The target was a pentatricopeptide repeat-containing protein from fabids, possibly a single domain of it. Its site was a mostly helical surface mixing hydrophobic and charged side chains.

Target sequence: MTFDTLISCACEHSQEEAALKLLKKMEEDSCKPGVHTYAPLLKICCRKKRMKVLYFLLDHMFKNDVSIEVGTYSLLVRGLCKNGKLENACSFFEEMVLKGFVPKDSTYKMLIEELQVKGMEKEKKHIEKLMLQAKEKPNV

The starting binder was an antibody Fv: VH: QVQLQQSAAELARPGASVKMSCKASGYTSSRAIIHWIKQRPGQGLEWIGYIIFLSGKTEYNQKFRDKTTLTADKSSSTAYMQLSSLTSEDSAVYYCARMNYFFGLLEYWGQGTLVTVSA VL: QAVVTQESALTTSPGETVTLTCRSSTGALADDYYVNWVQEKPDHLFTGLIGGDNERNPGVPARFSGSLIGDKAALTITGAQTEDEAIYFCALTHRRRAVFGGGTKLTVL

Here is the predicted structure of the unmutated complex.
Amino acid sequence: MTFDTLISCACEHSQEEAALKLLKKMEEDSCKPGVHTYAPLLKICCRKKRMKVLYFLLDHMFKNDVSIEVGTYSLLVRGLCKNGKLENACSFFEEMVLKGFVPKDSTYKMLIEELQVKGMEKEKKHIEKLMLQAKEKPNV
Amino acid sequence: QVQLQQSAAELARPGASVKMSCKASGYTSSRAIIHWIKQRPGQGLEWIGYIIFLSGKTEYNQKFRDKTTLTADKSSSTAYMQLSSLTSEDSAVYYCARMNYFFGLLEYWGQGTLVTVSA
Amino acid sequence: QAVVTQESALTTSPGETVTLTCRSSTGALADDYYVNWVQEKPDHLFTGLIGGDNERNPGVPARFSGSLIGDKAALTITGAQTEDEAIYFCALTHRRRAVFGGGTKLTVL
Repeated sequence: MTFDTLISCACEHSQEEAALKLLKKMEEDSCKPGVHTYAPLLKICCRKKRMKVLYFLLDHMFKNDVSIEVGTYSLLVRGLCKNGKLENACSFFEEMVLKGFVPKDSTYKMLIEELQVKGMEKEKKHIEKLMLQAKEKPNV
Repeated sequence: QVQLQQSAAELARPGASVKMSCKASGYTSSRAIIHWIKQRPGQGLEWIGYIIFLSGKTEYNQKFRDKTTLTADKSSSTAYMQLSSLTSEDSAVYYCARMNYFFGLLEYWGQGTLVTVSA
Repeated sequence: QAVVTQESALTTSPGETVTLTCRSSTGALADDYYVNWVQEKPDHLFTGLIGGDNERNPGVPARFSGSLIGDKAALTITGAQTEDEAIYFCALTHRRRAVFGGGTKLTVL
């Protein structure tokens, strides 16, 4: 049974402490965490509004040179939106587009609606421009 | 260990331009946000602006908008600041500092680049 | 634009608890404002201490802690040590733009 499977199972049962201990054990055993290791942890942090833990995991993930795939970008943009962290959500949306990914319409609409509710007009216009650019310049 | 290595001191005449560098080492994250800060002798700190390596996006303090140009080279993990139309008011130590992308913490600072503007 | 005000100087003794303050001219701060505390030691040696949601930078001693209530941020050193003698700057950040305070010179005698 792999560490990724155990971590995912712990997260599904809301056992985030156990999942974090498994991540630590994985590193101690010289098993290198990947994006699939972090994804369930990021998801539960967003759902439980554990923003400090989320940011710690993201920072740790990036310091270990773990790249973000399109599914993880969508998870982060949507999770940050739902937690009112709109500037960070915009930053991940922009990063996704600059890496050549095309955001899903549902993710885009969620972010735009939240920016409009919060009166963040400059950010809203920027996200609209990025989405148009992404649809007209698909990644190579 | 993250380190920010800044370029050597600059001596320049009024009206000239100088370009300084800030090279990050220890890891090569393209998500680094590099801020630039000015400190004149016996004075506090003035925020100049920042650049995000990943996007090349810049923001400037309005006071420095016509004075400074921020650029970055992602492949070398090096940020640059150019000061134009130098005057004696530009004589200062200029720091680069890395802000954590997620927490907004100015966690690591360069050693500073001294710019002296004299006739 | 916001003006950030700090005490110009404070004196403490080894083992004492000292609190440095940082106040914004714009009043109570919204949730998207953050406070950074930065230490300047001799020869322009700058170190980030605390930032974001008062998160301590890795390697910063536990005696340093931060708080933000309304328009007032505080840096508390519980059990000051002689090596804590330095100039301490706070910076308010909003959407990654920063405004620095004037700095507080802390003397430990």

Residues are numbered sequentially along each chain. H: and L: mark the antibody's heavy and light chains, and unprefixed residues belong to the target. Every structure and outcome here came from computer prediction rather than measurement.

The first variant combined H:Arg31Trp, H:Leu54Phe, H:Glu59Arg and L:Arg95Gln, and left predicted binding about level with the start. The tryptophan reached Ile68 and Phe92, and the phenylalanine reached Leu98, but salt bridges to Glu95, Glu123 and Lys52 disappeared. Hydrophobic gains may have offset electrostatic losses. The starting design remained the current lead.

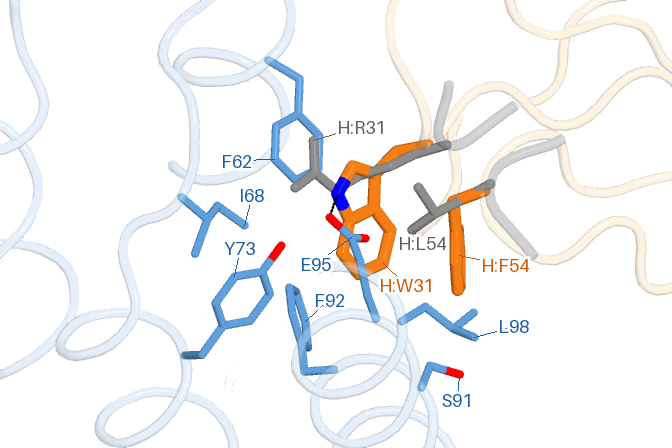
H:Arg31Trp and H:Leu54Phe near Phe62, Glu95 and Leu98, with old side chains gray, new ones orange and target residues blue. Each close-up shows one of several predicted models, with close polar atoms joined by dashes; only those that persist from model to model count as bonds in the text.

H:Lys57Arg, in CDR-H2, was expected to help. The lysine had only grazed Glu94, whereas the arginine lay against His126 and hydrogen-bonded to it. Its broad guanidinium group probably suited the histidine ring. This variant became the current lead.

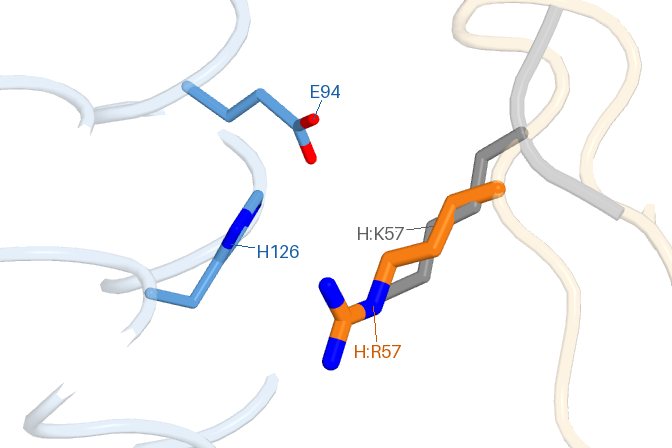
H:Lys57Arg with Glu94 and His126.

Together, H:Ile52Lys, H:Phe102Tyr, H:Gly104Asn and L:Arg96Tyr gave a better predicted binder. Where isoleucine had made no stable contact, H:Lys52 formed a salt bridge with Glu94 and a hydrogen bond to Ser91. H:Tyr102 kept Leu58, Phe62 and Phe92 while exchanging Tyr55 for Asp59, and H:Asn104 brushed Asn88. L:Tyr96 retained hydrogen bonds to Asn88 and Ser91 and added one to the Glu87 backbone. Richer polar pairing plausibly helped, though no edit could be credited alone. All four were carried forward.

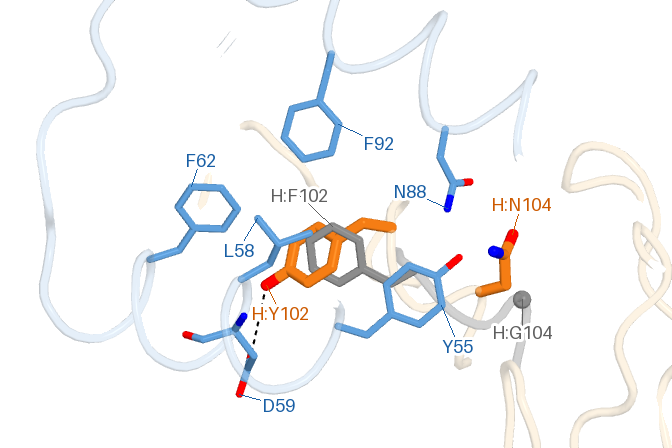
H:Phe102Tyr and H:Gly104Asn with Leu58, Asp59, Phe62, Asn88 and Phe92.

H:Ser55Glu was expected to hurt badly and was dropped. The serine had hydrogen-bonded to Glu94. Glutamate put a negative charge beside that carboxylate, and the salt bridge from H:Lys52 was lost too, suggesting that repulsion disrupted this part of the interface.

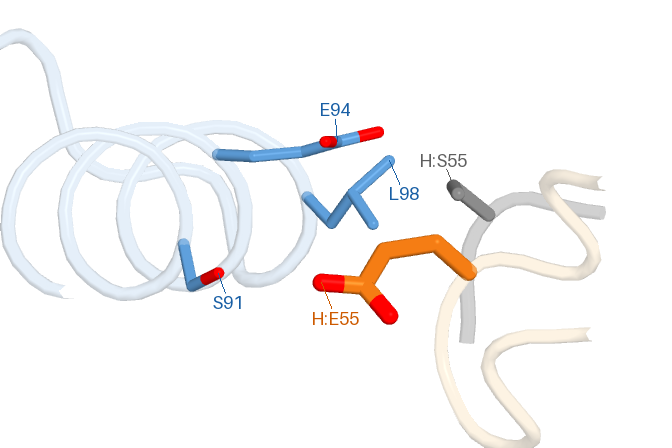
H:Ser55Glu with Ser91, Glu94 and Leu98.

A variant carrying H:Phe103Thr, H:Leu105Ala, L:Glu55Leu and L:Arg95Gly was a far poorer predicted binder and was discarded. In the current lead, H:Phe103 touched Tyr55 and Asp59, L:Glu55 touched Lys52, and L:Arg95 touched Met120. The variant could not be placed reliably on the target, so the contacts could not show which edit was responsible.

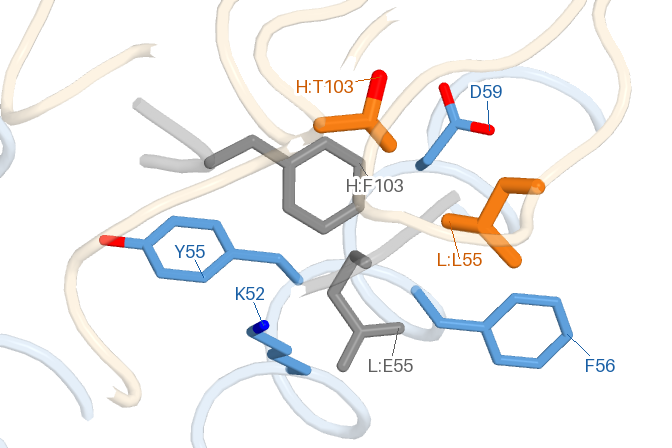
H:Phe103Thr and L:Glu55Leu with Lys52, Tyr55, Phe56 and Asp59.

H:Tyr27Leu, in CDR-H1, produced a better predicted binder and joined the current lead. The tyrosine had rested against Phe62 and Lys63, while the leucine made no lasting contact with the target. The contacts did not explain the gain.

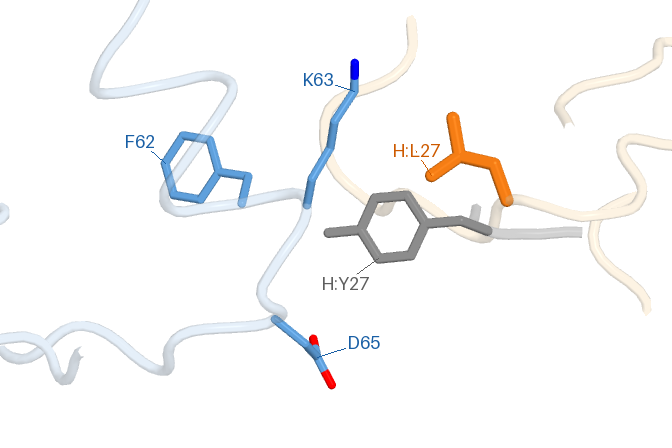
H:Tyr27Leu with Phe62, Lys63 and Asp65.

Pairing H:Asn104Asp with L:Glu55Leu was expected to make little difference. The aspartate, like the asparagine, only skimmed Asn88. The leucine lightly touched Lys52 and Tyr55, replacing a firmer contact with Lys52. Neither edit established a substantial interaction, and the current lead stood.

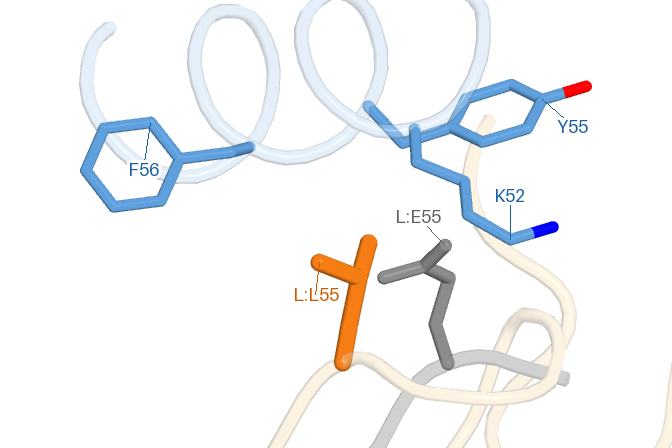
L:Glu55Leu with Lys52, Tyr55 and Phe56.

H:Tyr101Phe, in CDR-H3, made a much poorer predicted binder and was rejected. The tyrosine had lain against Ser91 and Phe92 and hydrogen-bonded to Glu95. Without the hydroxyl that bond vanished, the antibody shifted, and H:Lys52 lost its salt bridge to Glu94. This single edit suggested that the hydroxyl helped hold the surrounding interface in register.

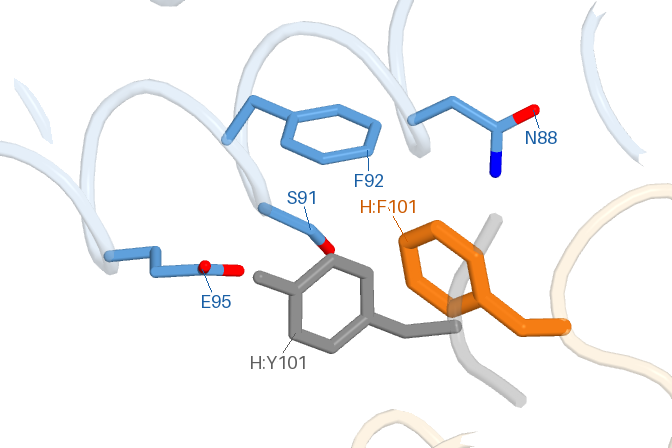
H:Tyr101Phe with Asn88, Ser91, Phe92 and Glu95.

The combination of H:Arg31Lys, H:Leu54Met, H:Phe103Pro and L:Tyr34Phe was expected to hurt severely and was set aside. It altered the residues that paired with Glu95, covered Leu98 and met Tyr55, and no dependable arrangement of the complex emerged. Proline may have distorted CDR-H3, but the cause could not be isolated.

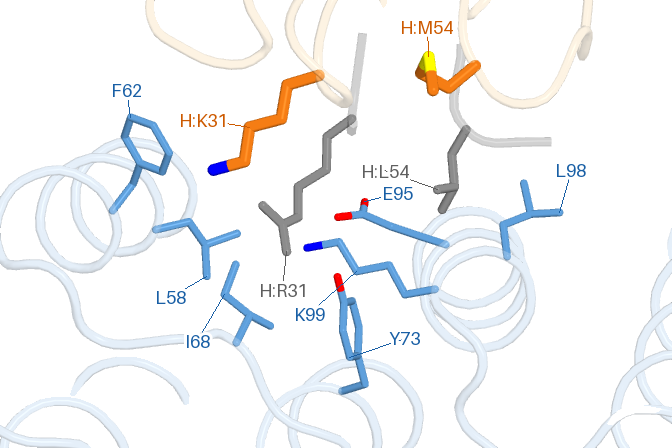
H:Arg31Lys and H:Leu54Met with Phe62, Glu95, Leu98 and Lys99.

H:Phe103Lys with L:Glu55Leu was expected to help. The lysine preserved the phenylalanine's contact with Tyr55 and added a salt bridge to Asp59, as suits a long hydrocarbon stem with a charged tip. The leucine kept contact with Lys52 and also settled against Tyr55. Because it had brought no gain in earlier combinations, the lysine or the pairing seemed the likelier cause. Both edits entered the current lead.

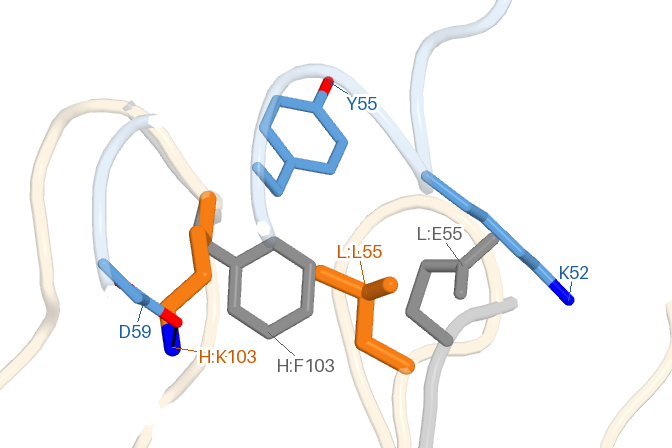
H:Phe103Lys and L:Glu55Leu with Lys52, Tyr55 and Asp59.

With H:Tyr101Met and L:Leu55Ser, the antibody was a far poorer predicted binder, and neither edit was kept. Methionine only grazed Asn88 and Ser91, forfeiting the tyrosine's hydrogen bonds, while serine lost the leucine's contacts with Lys52 and Tyr55. The result was consistent with a need for tyrosine at H:101, although either edit could have contributed.

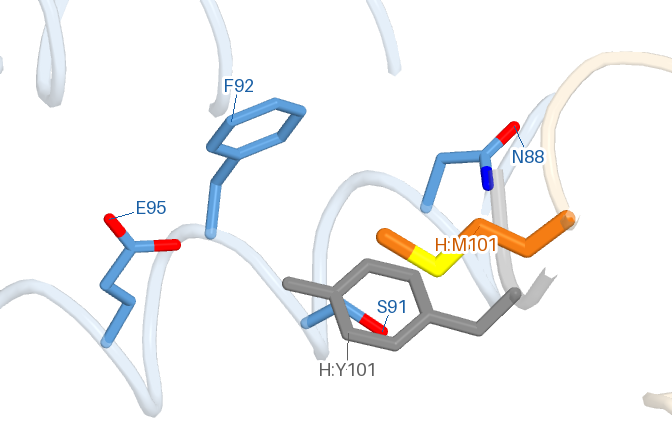
H:Tyr101Met with Asn88, Ser91, Phe92 and Glu95.

H:Ala32Ser, H:Lys52Arg, H:Lys103Leu and L:Leu55Thr were jointly expected to hurt greatly. The antibody moved on the target. Arginine, despite its positive charge, did not keep the salt bridge to Glu94, leucine could not form one with Asp59, and threonine lost Lys52 and Tyr55. New light-chain contacts with Lys52 apparently did not compensate, so the current lead was unchanged.

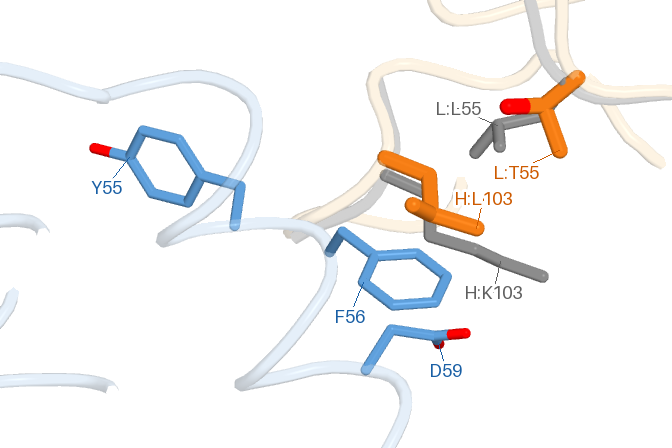
H:Lys103Leu and L:Leu55Thr with Tyr55, Phe56 and Asp59, the old binder superimposed on the new pose.

Combining H:Arg31His, H:Ala32Ser, H:Lys103Thr and H:Leu105Met yielded a much poorer predicted binder, which was not retained. Histidine kept Phe62 but lost Glu95, and threonine touched Asp59 without a salt bridge. H:32 and H:105 stayed clear of the target. The binder was repositioned and H:Lys52 released Glu94, so the loss of charge pairing offered a plausible explanation.

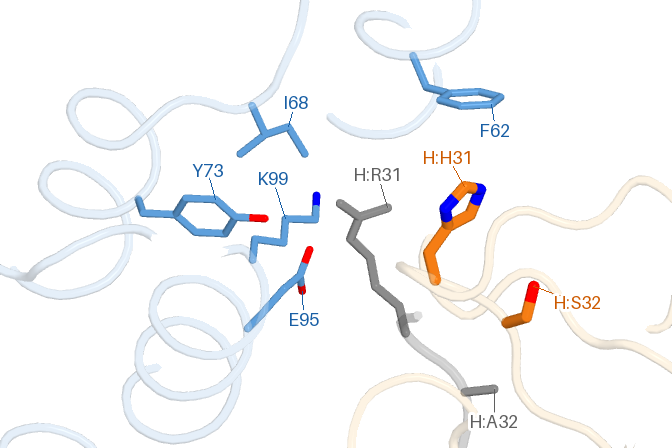
H:Arg31His and H:Ala32Ser with Phe62, Glu95 and Lys99.

A variant with H:Thr28Asn, H:Tyr101Phe, H:Lys103Met and L:Leu29Ile was a poorer predicted binder and was not adopted. Phenylalanine still met Ser91 and Phe92 but lacked the tyrosine's hydrogen bonds, while methionine lost Tyr55 and the salt bridge to Asp59. The other two positions made little or no contact. The contacts left unclear why the decline was milder than with H:Tyr101Phe alone.

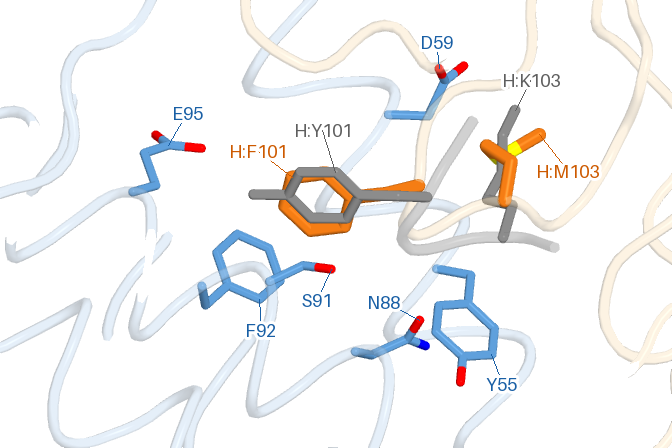
H:Tyr101Phe and H:Lys103Met with Tyr55, Asp59, Ser91, Phe92 and Glu95.

H:Ser30Asn was expected neither to help nor to hurt appreciably. The serine had made no steady contact, and the asparagine merely brushed Lys99, probably too lightly to matter. The current lead stayed in place.

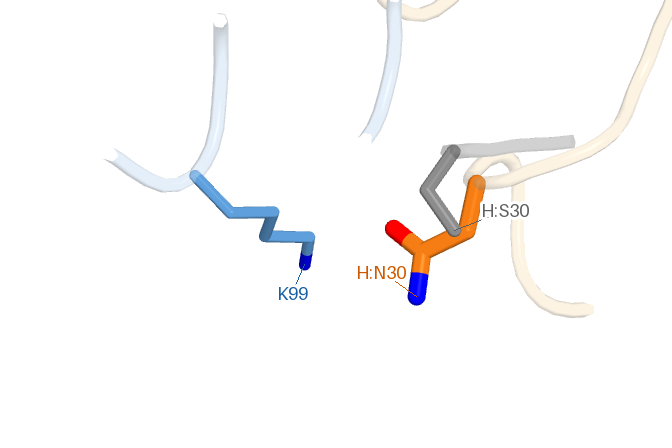
H:Ser30Asn with Lys99.

The best design therefore carried H:Tyr27Leu, H:Ile52Lys, H:Lys57Arg, H:Phe102Tyr, H:Phe103Lys, H:Gly104Asn, L:Glu55Leu and L:Arg96Tyr. It was a far better predicted binder than the start, with a confidently modelled interface.

Final sequence: VH: QVQLQQSAAELARPGASVKMSCKASGLTSSRAIIHWIKQRPGQGLEWIGYIKFLSGRTEYNQKFRDKTTLTADKSSSTAYMQLSSLTSEDSAVYYCARMNYYKNLLEYWGQGTLVTVSA VL: QAVVTQESALTTSPGETVTLTCRSSTGALADDYYVNWVQEKPDHLFTGLIGGDNLRNPGVPARFSGSLIGDKAALTITGAQTEDEAIYFCALTHRYRAVFGGGTKLTVL

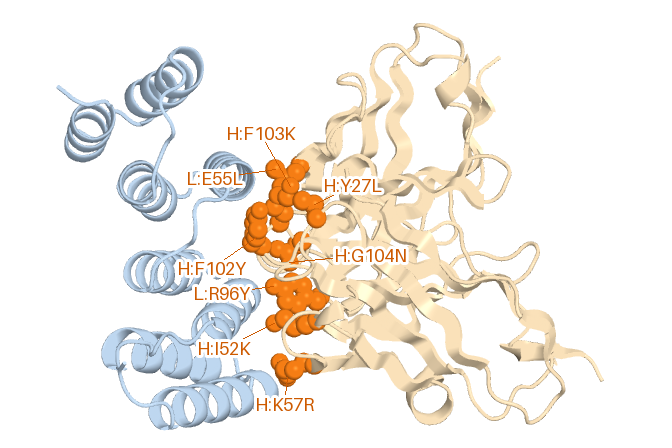
The final complex, with the target pale blue, the binder pale orange and side chains that differ from the start as orange spheres.

For this target, the predictions favored an aromatic core surrounded by partners for its acidic residues. Single edits supported tyrosine at H:101 to bond with Glu95, serine over glutamate at H:55 beside Glu94, arginine at H:57 against His126 and, for unexplained reasons, leucine at H:27. Evidence from combined edits favored lysines at H:52 and H:103 for Glu94 and Asp59, tyrosine at H:102 over Leu58, Phe62 and Phe92, tyrosine at L:96 by Asn88 and Ser91, and leucine at L:55 against Tyr55. H:Arg31 supplied another salt bridge to Glu95, though a variant with tryptophan there held level. The predictions argued against placing negative charge beside Glu94, removing the H:Tyr101 hydroxyl, and combinations that gave up the lysine salt bridges.